# Mutating a minibinder against a Planctomycetota acylphosphatase

The target was an acylphosphatase from Planctomycetota, possibly one domain of a larger protein. The binder was an 86-residue minibinder.

Target sequence: MIRYTVHYIGRVQGVGFRYTCVNIAHRFHVAGYAQNLPDGSVKLVAEGEKSEVLTFIDTITERMSRNIDTEDRTTTEPTNEFGDPASPDTFTIRY

Starting binder: SELTKEEIIEELKEIAEEALENAKELGLDFVELDLSEEELKFLIDNGLLSSGAKYDTYEDPEGNLRFVYDVSPETAENIRKYVESQ

A model of the two together, with the target as the first chain:
Amino acid sequence: MIRYTVHYIGRVQGVGFRYTCVNIAHRFHVAGYAQNLPDGSVKLVAEGEKSEVLTFIDTITERMSRNIDTEDRTTTEPTNEFGDPASPDTFTIRY
Amino acid sequence: SELTKEEIIEELKEIAEEALENAKELGLDFVELDLSEEELKFLIDNGLLSSGAKYDTYEDPEGNLRFVYDVSPETAENIRKYVESQ
Repeated sequence: MIRYTVHYIGRVQGVGFRYTCVNIAHRFHVAGYAQNLPDGSVKLVAEGEKSEVLTFIDTITERMSRNIDTEDRTTTEPTNEFGDPASPDTFTIRY
Repeated sequence: SELTKEEIIEELKEIAEEALENAKELGLDFVELDLSEEELKFLIDNGLLSSGAKYDTYEDPEGNLRFVYDVSPETAENIRKYVESQ
């Protein structure tokens, strides 16, 4: 289990970014959330197996590349607070 | 200090068209509208958005407050039709 935190800067709010993350998450075993921040960025947190989480994040980057100016990926301690990454609907939008 | 009604309408046409196109391209069931305070007020005053609808705010690089609303495609289409009729 690993946890990635990703910050996206660019034209990322108001363009369906968070909803795209949720739709892509259906194809992977990932748990976590995507959140709009007051500075205009989007924060993504994803937990799961390293290869699953990285492929998930890479898919988002590829799909939304025209909207992303800067992407900052960091690892943090997994907490398991979002439930089992293999379970449905464990990746959500946080407000 | 205000945009003209015509300027607000022109911006809203672009916003609604882009939002609907983004939802189609990305396969989304909801669209997002990124609005200025003046655009938001116009939509609420004309009954096109609820004042109680859920939204996020952020500051753009120039320090202006932006409002991001999650709406149904039907709501976005109603906005587009309204502003095109003006």

The site on the target centred on a loop containing Gln13, Gly14, Val15 and Gly16, and on the following helix, which carried Arg18, Tyr19 and Asn23. Around these lay Arg11, the stretch from Asn36 to Gly40, a helix bearing Arg63 and Met64, and the terminal Tyr95.

All structures and outcomes here are model predictions, and none was measured in the lab. Each variant was compared with the parent sequence, meaning the best design up to that point.

## Y58N

Y58N was predicted to impair binding severely. Binder Tyr58, on strand 2, had lain against target Gln13, Pro38, Asp39 and Gly40, and the variant had no reliable docked structure. A short amide probably could not cover the surface that the ring had covered.

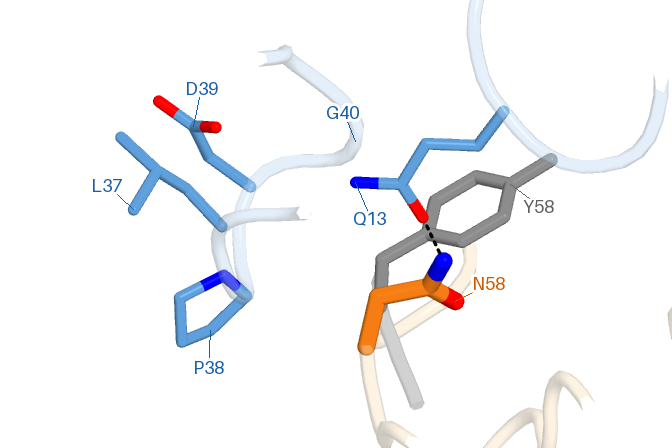
Y58N beside target Gln13 and Leu37 to Gly40, with the old side chain gray, the new one orange and target residues blue. The close-ups each come from a single predicted structure, whose polar contacts are dashed; some don't hold up in repeat predictions, and the text doesn't count them.

## E18Q and D56E

With E18Q and D56E, predicted binding was essentially unchanged, and the parent sequence stayed. On binder helix 1, Gln18 gave up the salt bridge to target Arg11. On strand 2, Glu56 kept the aspartate's salt bridge to target Arg18 and hydrogen bond to Asn36, but no longer packed against Asn36. Binder Asp70 also lost its hydrogen bond to target Tyr95. These contacts seemed dispensable, unless the mutations offset each other.

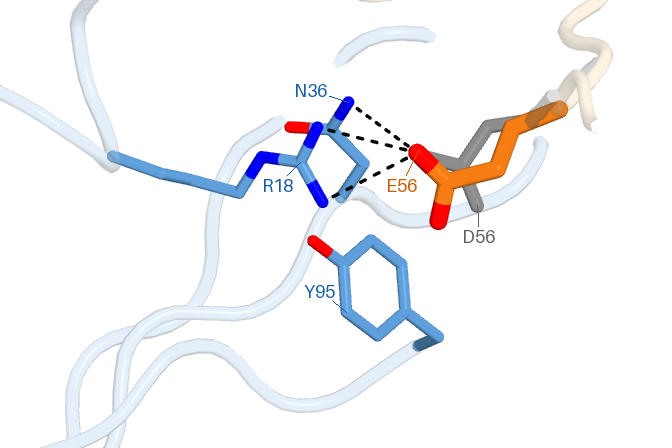
D56E with target Arg18, Asn36 and Tyr95.

## K54I and D70E

Combining K54I and D70E sharply reduced predicted binding. The binder's loop residue Lys54 had rested on target Tyr95, while Asp70, on strand 3, had paired with target Arg18 and hydrogen-bonded to Tyr19 and Tyr95. No dependable complex emerged, and this variant alone could not show which mutation was responsible.

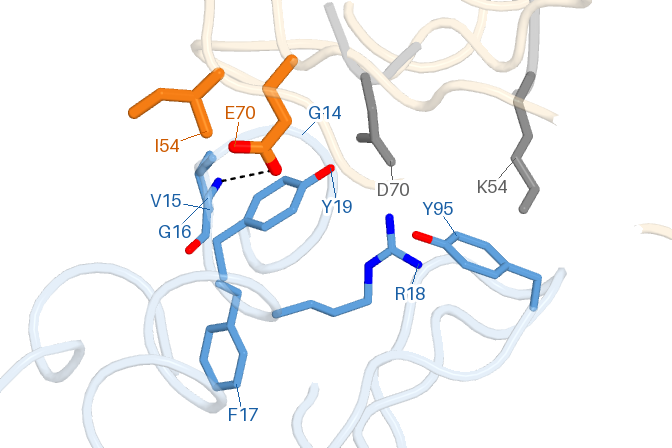
D70E and K54I with target Gly14 to Tyr19 and Tyr95.

## V68Q

V68Q was predicted to impair binding badly, leaving the binder's placement uncertain. Val68, on binder strand 3, had only grazed target Gln13, Gly14 and Asn36, so lost contacts explained little. A longer, polar side chain may have crowded the interface or destabilised the strand.

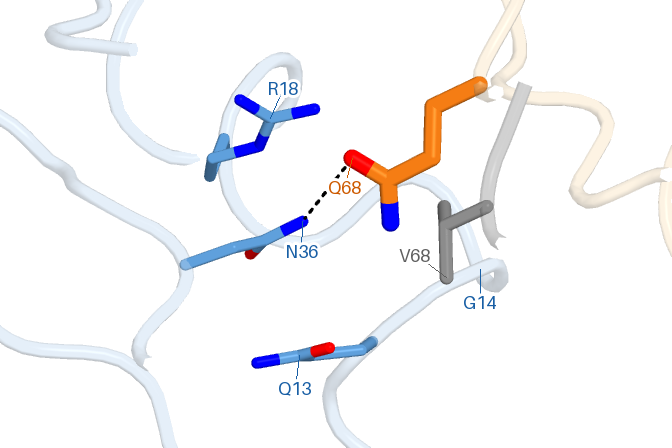
V68Q near target Gln13, Gly14, Arg18 and Asn36.

## F30Y and V68P

Predicted binding was reduced by F30Y with V68P, and the docking became unreliable. Binder Phe30, in a loop, had packed against target Tyr19, and tyrosine added a hydroxyl there. Proline removed a backbone NH from strand 3 and could have distorted the sheet. Either mutation might have caused the drop.

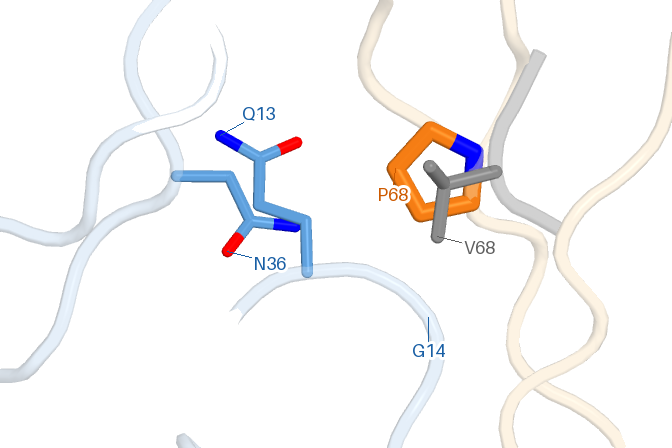
V68P near target Gln13, Gly14 and Asn36.

## L26V

L26V was predicted to impair binding. Leu26, on binder helix 1, had made a hydrophobic contact with target Met64, and the variant settled into no clear binding mode. Valine is shorter and less suited to helices, so both reach and local structure may have suffered.

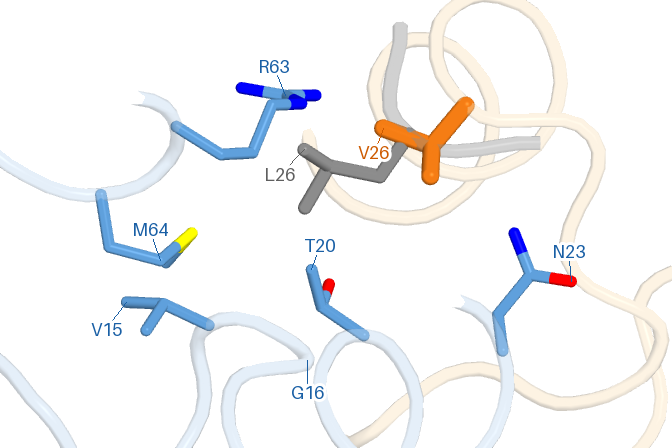
L26V among target Val15, Gly16, Thr20, Asn23, Arg63 and Met64.

## D70E

D70E on its own greatly reduced predicted binding, with no trustworthy complex. It was therefore enough to account for the earlier loss with K54I, whose own effect remained unknown. The charge was preserved, so the extra methylene probably moved the carboxylate away from the spot where it met target Arg18, Tyr19 and Tyr95 together.

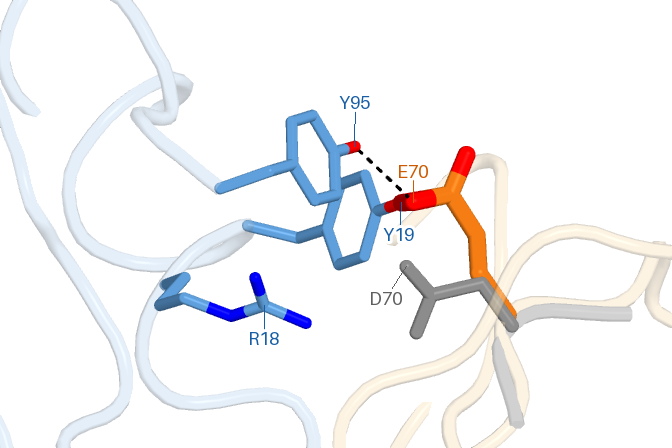
D70E with target Arg18, Tyr19 and Tyr95.

## E32Y

E32Y was predicted to impair binding heavily. From binder strand 1, Glu32 had hydrogen-bonded to the backbone of target Gly14, Val15 and Gly16, formed a salt bridge with Arg18 and packed against Tyr19. Backbone NH groups beside an arginine make a natural anion pocket. A bulky, neutral ring likely could not use it, and the variant lacked a convincing fit.

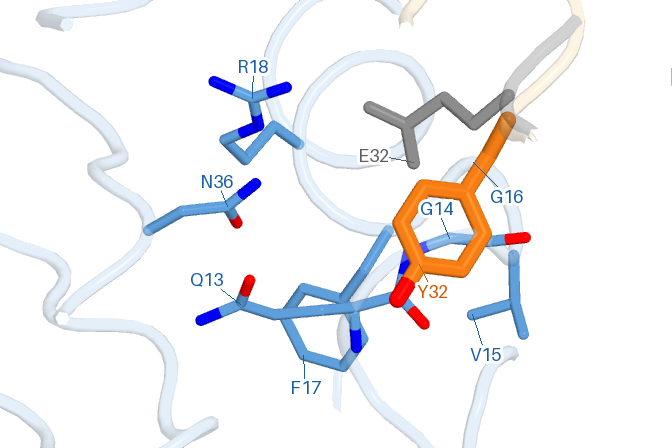
E32Y laid onto the parent's pose, with target Gln13 to Arg18 and Asn36.

## F30I and D56L

For F30I with D56L, predicted binding was much reduced and the complex was poorly defined. Isoleucine replaced the binder ring that had lain on target Tyr19. Leucine could supply neither the salt bridge to target Arg18 nor the hydrogen bond to Asn36. A hydrophobic group among those polar partners was a plausible problem, but its effect was not isolated.

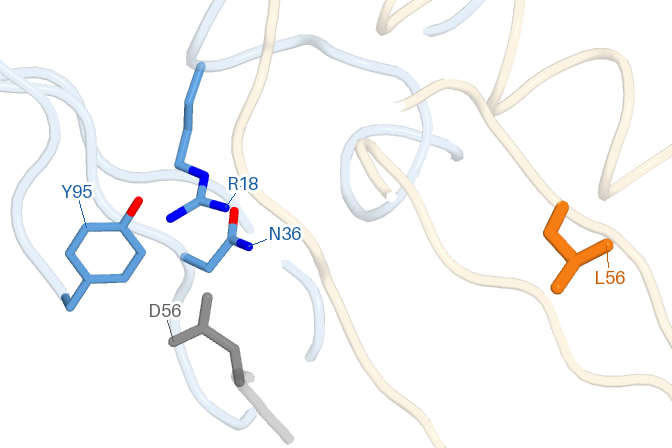
D56L laid onto the parent's pose, with target Arg18, Asn36 and Tyr95.

## D70K

D70K cut predicted binding drastically and gave no credible docked structure. It put a long, positive side chain where the binder's carboxylate had faced target Arg18. Repulsion probably added to the poor fit already suggested by glutamate at this position.

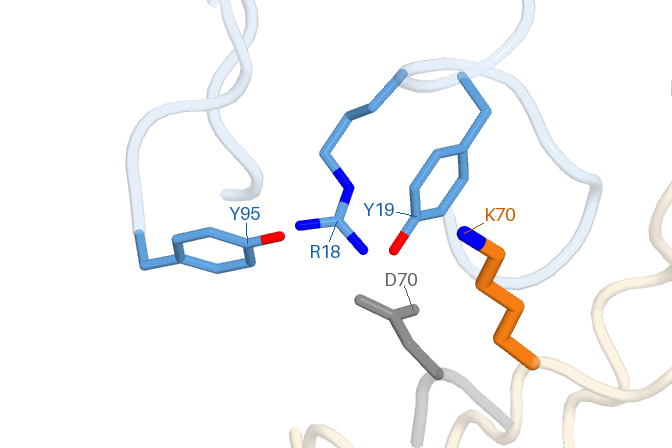
D70K with target Arg18, Tyr19 and Tyr95.

## E18K and D56E

E18K together with D56E was predicted to impair binding strongly, and the binder could not be placed with confidence. This variant differed from the neutral E18Q and D56E pair only at binder position 18, which implicated the lysine. Losing the salt bridge to target Arg11 had been tolerated, but a positive charge near that arginine apparently was not.

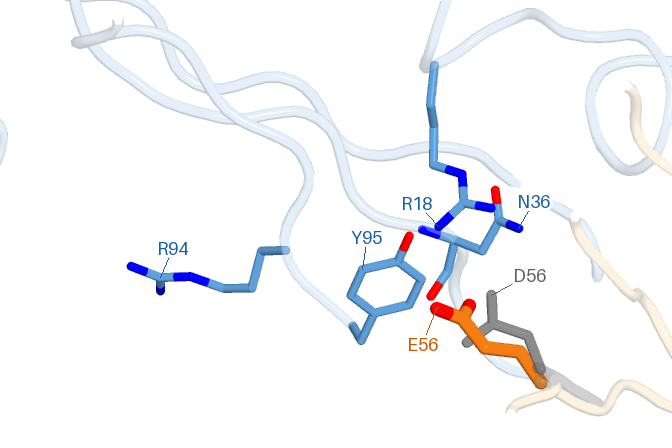
D56E laid onto the parent's pose, with target Arg18, Asn36, Arg94 and Tyr95.

## L28I

L28I was predicted to improve binding and was carried forward. In its binder loop, Ile28 packed against target Gly16 and Tyr19 just as leucine had, and binder Leu26 gained a contact with Gly16. Moving the side-chain branch may have seated the loop more snugly against the glycine, which leaves room for a close approach.

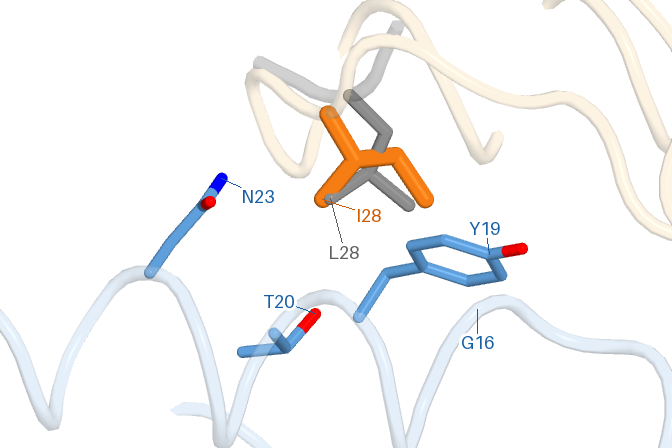
L28I with target Gly16, Tyr19, Thr20 and Asn23.

## G27T and T57V

On the new parent sequence, G27T with T57V greatly reduced predicted binding and left the pose in doubt. The backbone of binder Gly27, in a loop, had hydrogen-bonded to target Asn23, whereas Thr57 on strand 2 had only brushed target Leu37 and Pro38. Threonine may have resisted a turn that glycine allowed, although T57V could also have contributed.

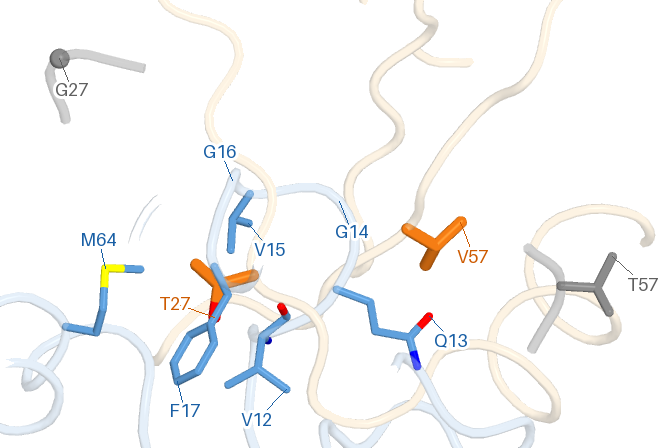
G27T and T57V laid onto the parent's pose, with target Val12 to Phe17 and Met64.

## I28V

I28V was predicted to impair binding substantially. Binder Val28 still touched target Tyr19, but traded Gly16 for Thr20, while binder Glu32 picked up a hydrogen bond to the target Gly14 backbone. Since leucine and isoleucine had both reached Gly16, valine was probably too small, and the added hydrogen bond did not compensate.

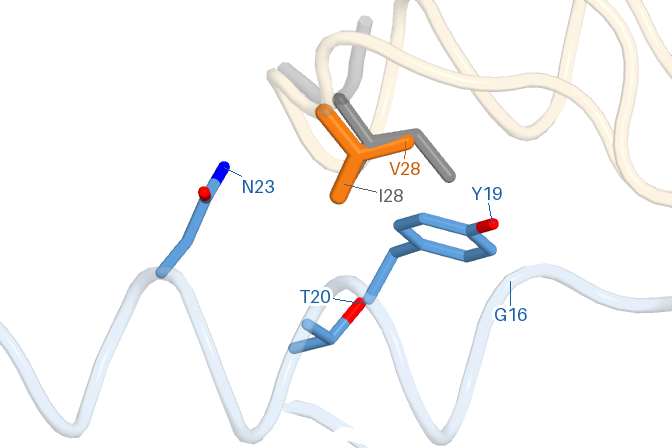
I28V with target Gly16, Tyr19, Thr20 and Asn23.

## E32A and Y58W

Predicted binding fell steeply with E32A and Y58W, and no reliable arrangement was found. Alanine removed the binder carboxylate that had engaged target Arg18 and the Val15 and Gly16 backbone. Tryptophan enlarged the ring lying on target Gln13, Pro38 and Gly40. Emptying the anion pocket was the likelier cause, though the pairing left tryptophan's own effect unresolved.

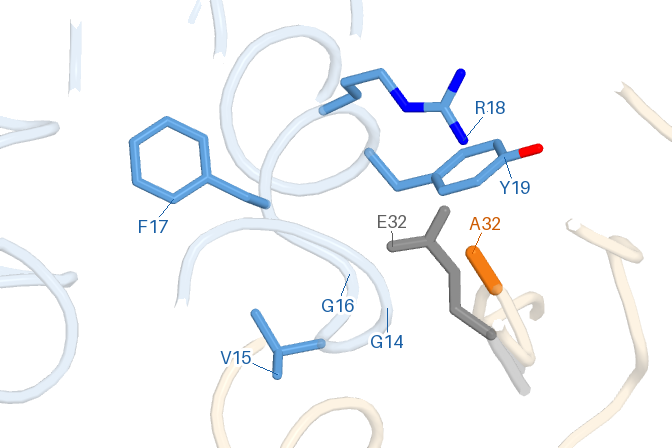
E32A with target Gly14 to Tyr19.

## V68E

V68E was predicted to impair binding markedly, with no well-defined complex. In this parent sequence, binder Val68 had packed against target Gly14. Glutamate fared as poorly as glutamine had, suggesting that a long, polar side chain fitted badly here whether or not it was charged.

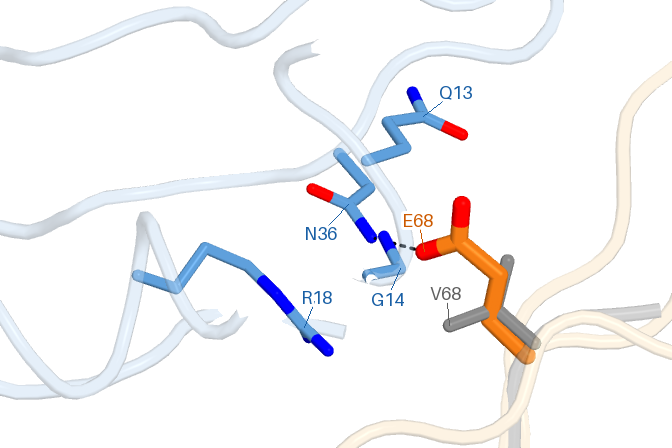
V68E near target Gln13, Gly14, Arg18 and Asn36.

## F30M

With F30M, predicted binding was improved, and the mutation joined L28I in the parent sequence. Binder Met30 packed against target Tyr19, as phenylalanine had, so the contacts did not explain the gain. The flexible thioether side chain may simply have conformed better to the ring.

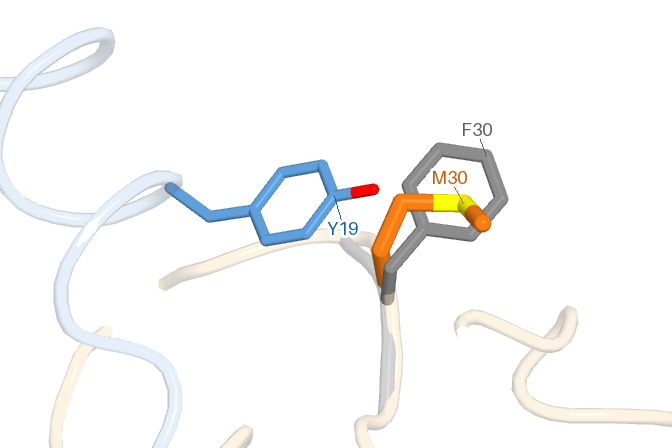
F30M against target Tyr19.

## N22D and D56N

N22D with D56N was predicted to improve binding, and both were kept. On binder helix 1, Asp22 lost the asparagine's hydrogen bond to the target Val15 backbone and only skimmed that residue. Binder Asn56 gave up the salt bridge to target Arg18, kept its hydrogen bond and packing with Asn36, and added a hydrogen bond to Gln13.

Elsewhere, binder Glu32 gained a hydrogen bond to the target Gly14 backbone and Asp70 packed against Tyr95, while Val68 lost its packing on Gly14. An amide can both donate and accept hydrogen bonds, which may have suited position 56, but neither mutation could be credited alone.

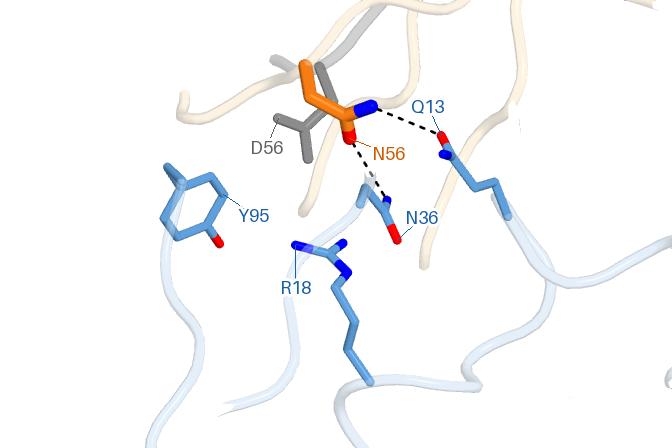
D56N with target Gln13, Arg18, Asn36 and Tyr95.

## The resulting design

The best design carried N22D, L28I, F30M and D56N. Its predicted binding was greatly improved over the start, and its interface was modelled with confidence.

Final binder: SELTKEEIIEELKEIAEEALEDAKELGIDMVELDLSEEELKFLIDNGLLSSGAKYNTYEDPEGNLRFVYDVSPETAENIRKYVESQ

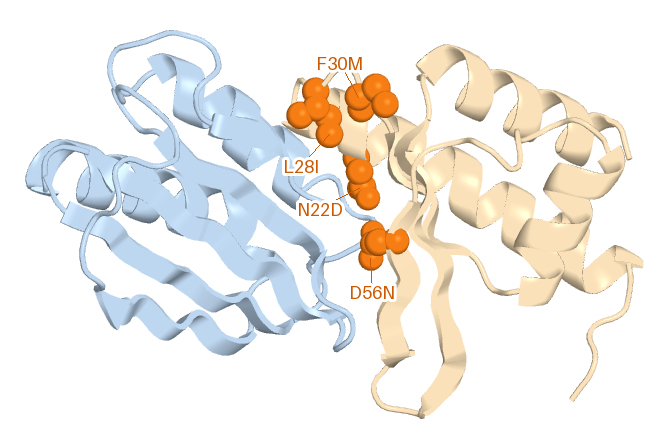
The final complex, with the target pale blue, the binder pale orange and the side chains that differ from the start as orange spheres.

## What this target wants from a binder

The predictions favored a pair of well-placed binder carboxylates around target Arg18. Glu32 reached into the backbone of the Gly14 to Gly16 loop, and Asp70 linked Arg18, Tyr19 and Tyr95. Position 56 did not need a charge, since asparagine hydrogen-bonding to target Gln13 and Asn36 served in the best design.

They also favored closely fitted hydrophobic side chains over target Gly16 and Tyr19, supplied by binder Leu26, Ile28 and Met30. Binder Tyr58 covered target Gln13, Pro38 and Gly40, and position 68 did best as a compact valine. Backbone hydrogen bonds from binder Glu25, Gly27 and Glu59 reached target Arg63, Asn23 and Pro38, respectively, and binder Lys54 rested on target Tyr95.

The changes to avoid, according to the predictions, were replacing Glu32, lengthening Asp70, putting lysine at binder position 18 or 70, shrinking the side chains at 26, 28 or 58, and placing long polar residues at 68.